The target is a bacterial VapC family toxin of a type II toxin-antitoxin system.

Target sequence: MRLLLDTHVALWAIADSKRLSKAARSMMTEADEVYVSAASVWEVAIKRTLGKIDLDAQTFASAVRDSGFMSLAISDKHAAGVQALPLHHADPFDRLLAAQAIAEPLRLLTADPQLEPYSELVVRV

Starting binder sequence: MSKKEKLKPRFVKAFRIALLRLDRSNKSLRKEVRKALKILRSSKPNKKIFSKLASLLKKLMKAIKLSKKDKKKIKKAIKSERKIFKKR

A model of the two together, with the target as the first chain:
């Protein structure tokens, strides 16, 4: 089983937040590989610039690796795959994560019900 | 992938499990686990380094109340180190 974390799940995991559900913890311990996308690093950088988060994006990327998670780069296939997604919501970071999950494939862990319609690979935790 | 090449992914998985299960208040052990993951990522660990990492996993298994399933995964990494390097 190979996982991709959405940005919030990744943030909760590296912070050991109580918001990280038991289901998410269990899946991450069972998985062979757990990925965090460069798209999530980019999202953290944008949110940092906007004053919406107090976390440096390079610190986030380092913490991801130091938690035993793997980095997932964004390929042309991932980026182009966004065009095939239905228009459920407008968040470009979530749409790119869904496209990456479909392309690899990976199971995408999220607490956001809005991502579920993108694919059966999306797992609400 | 050779048996020796499977050591690194098994140890990464074992330390990921330990970090996810360690109590947040156990800052010292969490720091040791993150250091171990950094070593595994940044180099090709030799027999001596894997032996030290296996010892740390044994220490972690005593410090964390783990499910039978999680214990089995961590023990798999320790067993693989012993099997590949044959302790004499």
């Amino acid at each position: 089983m190979r996982l991709l974390l959405d940005t919030h799940v990744a943030l909760w995991a590296i912070a050991d937040s109580k918001r990280l559900s038991k289901a998410a913890r269990s899946m991450m311990t069972e998985a062979d590989e757990v990925y965090v996308s460069a798209a999530s690093v980019w999202e953290v950088a944008i949110k940092r610039t906007l004053g919406k988060i107090d976390l440096d994006a390079q610190t986030f990327a380092s913490a991801v690796r130091d938690s035993g998670f793997m980095s997932l780069a964004i390929s042309d296939k991932h980026a182009a795959g966004v065009q095939a997604l239905p228009l459920h919501h407008a968040d470009p970071f979530d749409r790119l994560l869904a496209a990456q999950a479909i392309a690899e494939p990976l199971r995408l862990l999220t607490a956001d019900p809005q991502l579920e319609p993108y694919s059966e690979l999306v797992v609400r935790v | 992938m050779s048996k020796k090449e499977k050591l690194k992914p098994r140890f990464v998985k074992a330390f990921r499990i330990a970090l996810l299960r360690l109590d947040r208040s156990n800052k010292s052990l969490r720091k040791e686990v993150r250091k171990a993951l950094k070593i595994l990522r940044s180099s090709k660990p030799n027999k001596k380094i894997f032996s030290k990492l296996a010892s740390l996993l044994k220490k972690l298994m005593k410090a964390i109340k783990l499910s039978k399933k999680d214990k089995k995964k961590i023990k798999k990494a320790i067993k693989s180190e012993r099997k590949i390097f044959k302790k004499r």

All structures and effects on binding are estimates from computation, not measurements.

The first mutant changes the starting binder, the initial reference, from R to L at position 16 and I to S at position 17. Binder R16 hydrogen-bonds to the backbone of target M28 and A31 and lies against V34, G68 and F69; binder I17 touches target T29. Carrying these swaps, the binder is predicted to attach far less firmly. No reliable pose emerges, perhaps because leucine cannot supply arginine's hydrogen bonds.

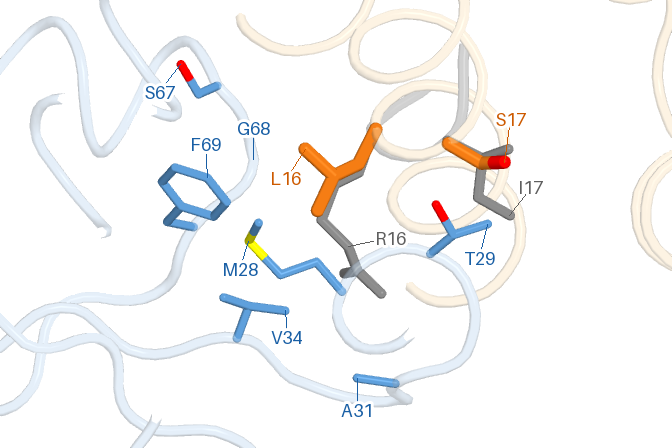
R to L at position 16 and I to S at position 17 near target M28, T29 and A31, with old side chains gray, new ones orange and target residues blue. Each close-up shows one of several predicted models, with close polar atoms joined by dashes; the text counts only contacts that most of the models share.

The next mutant has R to K at position 21, R to Q at 24, R to Y at 30 and R to L at 34. These arginines touch target T29 (from 21), hydrogen-bond or pair with D16 (from 24 and 30), and graze I14 and D66 (from 34). According to the prediction, it binds far worse than the reference. The model cannot place it confidently, possibly for lack of positive charge around target D16.

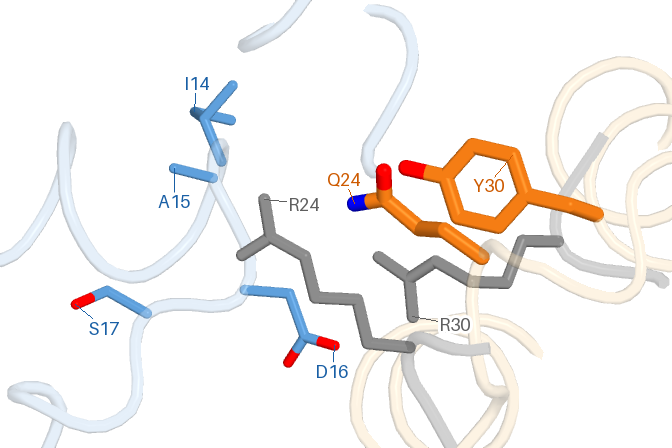
R to Q at position 24 and R to Y at position 30 near target D16.

Another combines I to Y at position 17, R to F at 24, L to H at 37 and D to W at 70. The originals contact target T29, D16, the D66–G68 stretch and, faintly, T29, respectively. Swap these in and the expected result is a much weaker binder. Its pose is uncertain, so no single aromatic replacement can be blamed.

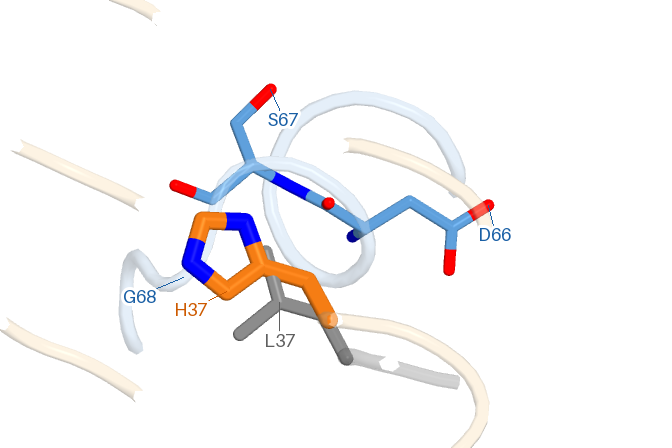
L to H at position 37 near target D66, S67 and G68.

L to M at position 20 comes with L to M at 37. Binder L20 rests on target M28 and T29, its backbone hydrogen-bonded to R25; binder L37 covers target D66–G68. The predicted consequence is weakened binding. Binder M20 keeps these contacts, but M37 loses target S67, suggesting that a branched side chain may fit better there.

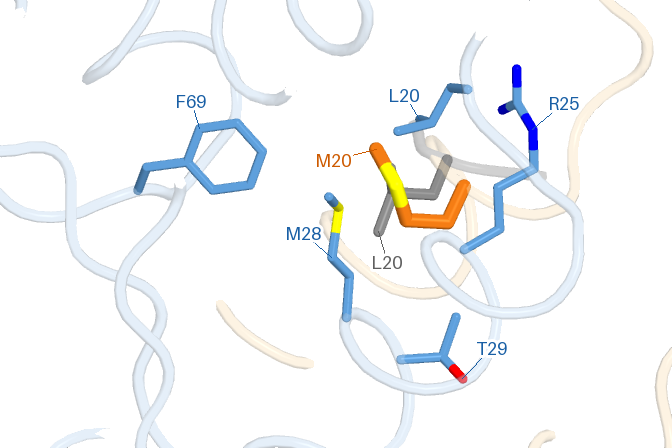
L to M at position 20 near target R25, M28 and T29.

K to R at position 38 accompanies R to N at 41. Binder K38 only brushes target D66, while R41 pairs with D66 but crowds the like-charged R65. With both applied, predicted binding is enhanced, and this mutant becomes the reference. Binder R38 takes over the salt bridge to target D66, and N41 hydrogen-bonds to the R65 backbone. Together they plausibly preserve the attraction while removing the repulsion.

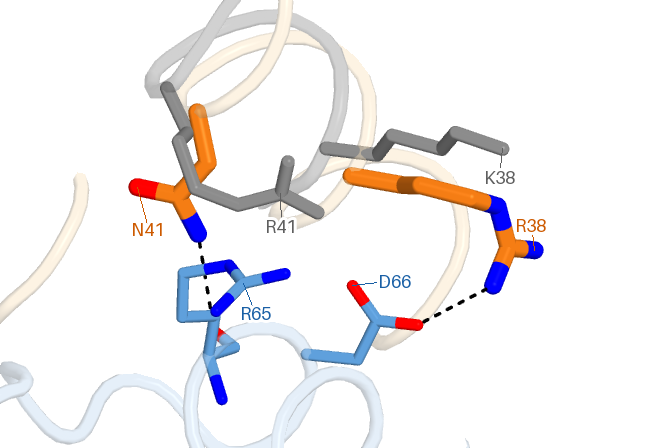
K to R at position 38 and R to N at position 41 near target R65 and D66.

R to W at position 24 is paired with K to N at 73. Binder R24 lies against target D16 and K18, and binder K73 hydrogen-bonds to the target T29 backbone. Carrying this pair, the binder is expected to attach less firmly. The tryptophan hardly reaches target D16 and the shorter asparagine has no stable partner; either loss could matter.

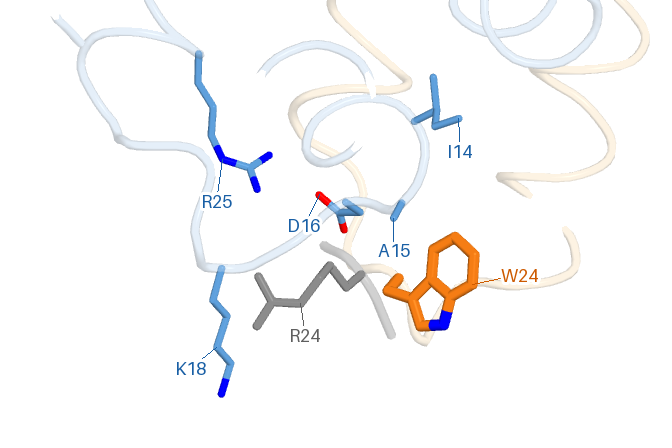
R to W at position 24 near target D16 and K18.

K to L at position 13 joins R to E at 16. Binder K13 forms a salt bridge with target D32, and R16 bonds to the target M28 and A31 backbone. The prediction has this variant binding far worse than the reference. It finds no dependable pose. Leucine cannot pair with aspartate, and glutamate is probably unsuited to backbone oxygens that need a donor.

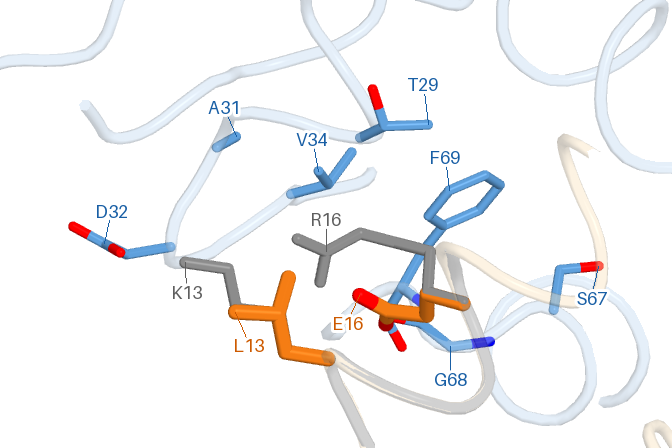
K to L at position 13 and R to E at position 16, overlaid on the reference pose near target A31 and D32.

The next swaps are K to R at position 13, R to K at 38, N to F at 41 and M to I at 61. The first three positions engage target D32, D66 and R65, respectively; binder M61 has no lasting contact. Swap them in and the modelled binder holds about as well as the reference, which is retained. Both salt bridges survive, and binder F41 leans on target R65 and M70, perhaps offsetting the lost hydrogen bond.

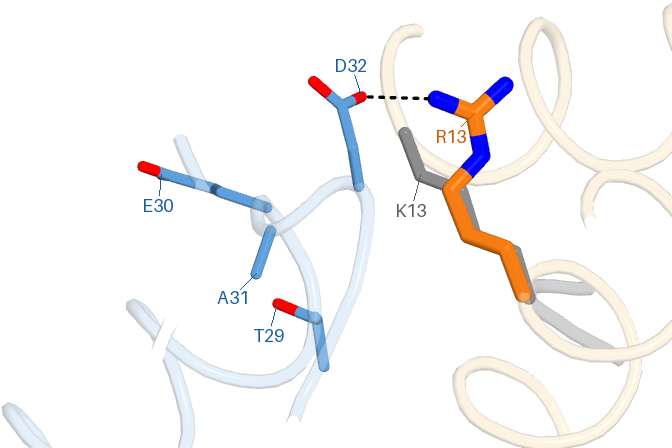
K to R at position 13 near target D32.

V to I at position 12 is combined with L to I at 37. Binder V12 touches target G68, and L37 spans target D66–G68. The computed consequence is essentially preserved binding, and the reference stands. The isoleucines keep the same partners, so this surface apparently accepts similar branched side chains.

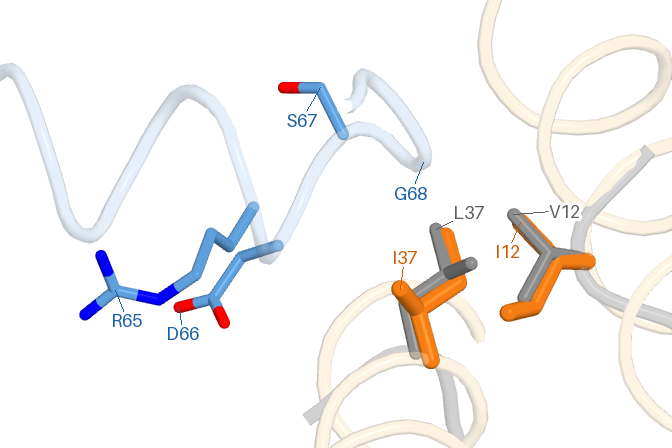
V to I at position 12 and L to I at position 37 near target D66–G68.

R to K at position 34 comes with N to K at 41. In the reference, binder R34 pairs with target D16 and hydrogen-bonds to S67 and the I14 backbone, while binder N41 bonds to the target R65 backbone. With these applied, predicted binding is reduced. Binder K34 merely touches target D66, and K41 has no steady partner. Lysine probably cannot reproduce arginine's network, and it returns positive charge to position 41.

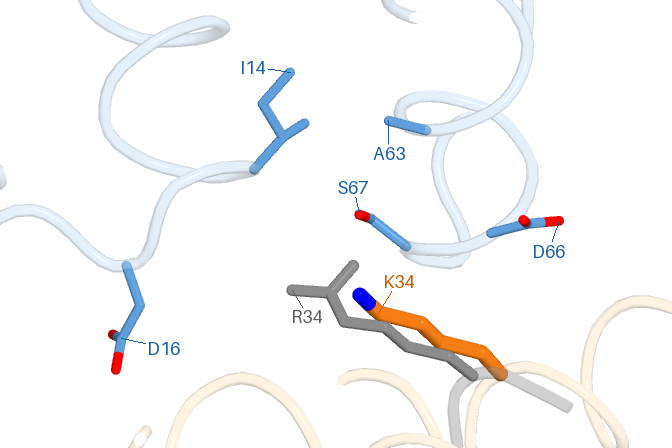
R to K at position 34 near target I14, D16 and S67.

R to L at position 16 returns, now with L to V at 20. Both original residues contact target M28, the arginine through a backbone hydrogen bond. Carrying these swaps, the binder is predicted to attach far less firmly. No trustworthy pose results, as in the earlier mutants lacking binder R16, which suggests an anchoring role.

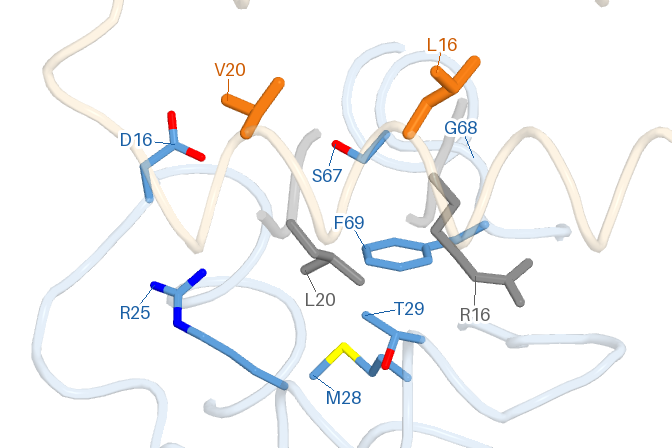
R to L at position 16 and L to V at position 20, overlaid on the reference pose near target M28 and F69.

Another mutant has V to S at position 12, I to Y at 17, L to T at 19 and R to Q at 21. Binder V12 and L19 touch target G68 and S67; binder I17 and R21 meet target T29, the arginine with a hydrogen bond. By the prediction, it binds far worse than the reference. Its placement is unresolved, possibly because helix 1 loses nonpolar packing.

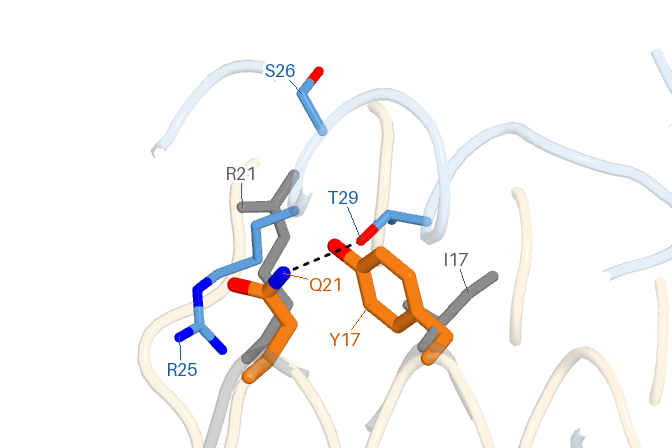
I to Y at position 17 and R to Q at position 21 near target T29.

V to I at position 12, K to R at 13, R to K at 30 and L to I at 37 are then combined. The originals touch target G68, D32, D16 and D66–G68, respectively. Swap these in and the predicted result is a stronger binder, which becomes the reference. Each position keeps its partners, while binder R24 gains a salt bridge and hydrogen bond to target D16, and binder N41 bonds further to target R65. The smaller K30 may give R24 better access to that aspartate, but no mutant isolates this swap.

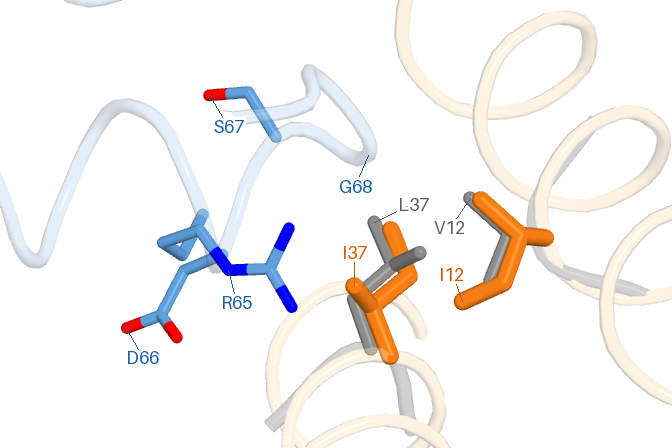
V to I at position 12 and L to I at position 37 beside target R65–G68.

S to K at position 55 accompanies R to Q at 88. Neither original residue steadily contacts the target. The expected consequence is roughly preserved binding, and neither swap is kept. The replacements also make no stable contact, which likely explains the indifference.

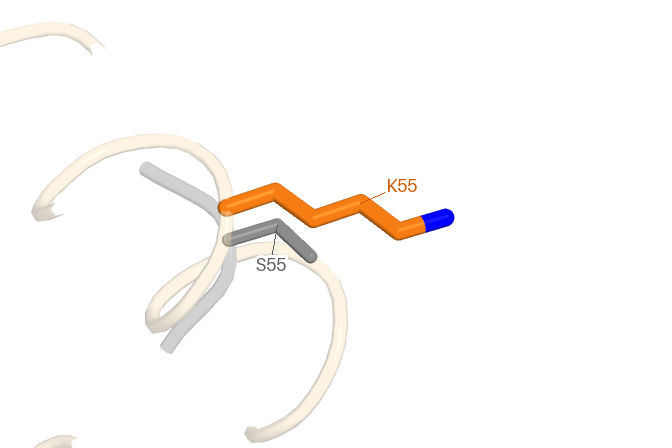
S to K at position 55, with no target residue close enough to draw.

The next mutant has L to F at position 20, R to E at 24, R to K at 38 and N to H at 41. The originals engage target R25, M28 and T29 (from 20), D16 and K18 (from 24), D66 (from 38) and R65 (from 41). With these applied, predicted binding is greatly reduced. Binder K38 and H41 keep their partners, but F20 trades target R25 and T29 for F69. Binder E24 places negative charge beside target D16, which also loses its salt bridge to binder K30. This charge reversal is a likely contributor.

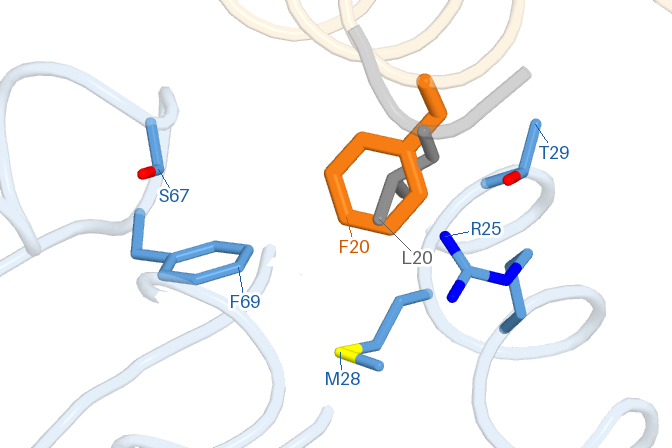
L to F at position 20 near target M28, T29 and F69.

D to P at position 23 is paired with K to N at 87, both at loop positions without steady target contact. Carrying them, the binder is expected to attach about as firmly, and the reference is unchanged. Neither new residue engages the target, and the loss of a hydrogen bond from binder N41 to target R65 seems tolerable.

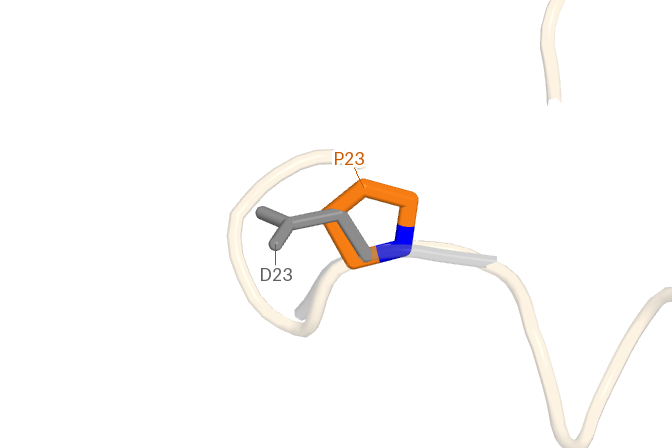
D to P at position 23, with no target residue within drawing range.

I to A at position 17 joins R to M at 24, K to H at 30 and N to L at 41. Binder I17 touches target T29, binder R24 and K30 pair with target D16, and binder N41 hydrogen-bonds to target R65. According to the prediction, this variant binds far worse than the reference. Binder A17, M24 and L41 offer only packing, H30 disengages, and R13 loses target D32. The missing salt bridges and hydrogen bonds probably account for much of the decline.

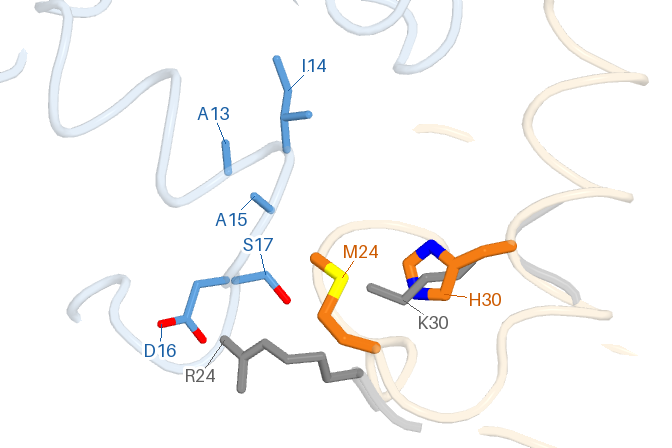
R to M at position 24 and K to H at position 30 near target A15–S17, with the reference overlaid on the mutant's pose.

The best design, predicted to bind better than the start and with a confidently modelled interface, carries I12, R13, K30, I37, R38 and N41.

Final sequence: MSKKEKLKPRFIRAFRIALLRLDRSNKSLKKEVRKAIRILNSSKPNKKIFSKLASLLKKLMKAIKLSKKDKKKIKKAIKSERKIFKKR

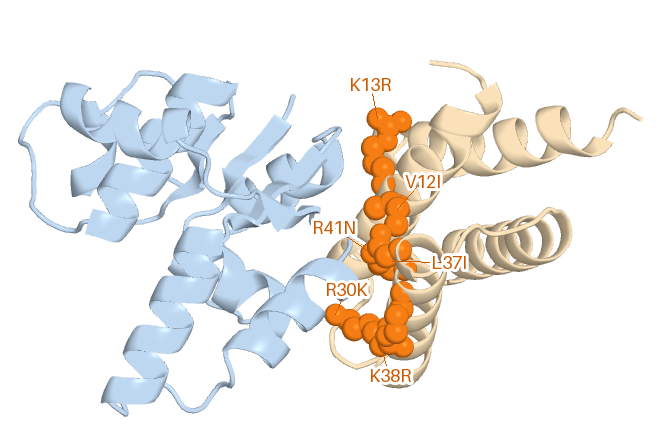
The final complex, with the target pale blue, the binder pale orange and side chains that differ from the start as orange spheres.

Because the swaps come in groups, preferences at single positions remain inferences. The predictions favor arginine at binder position 16, donating hydrogen bonds to the backbone of target M28 and A31. Around it, they favor branched nonpolar residues at binder positions 12, 17, 19, 20 and 37, covering target M28, T29 and D66–G68. Binder R21 and K73 add hydrogen bonds around target T29 and E30.

The target's aspartates call for positive partners on the binder: position 13 for D32, positions 24 and 30 for D16, and position 38 for D66. Arginine is also worth retaining at binder position 34, while position 41 suits a neutral residue such as asparagine beside target R65. The predictions disfavor replacing binder R16, R24 or L20, putting negative charge near target D16 or positive charge near target R65, and making the nonpolar face of helix 1 more polar.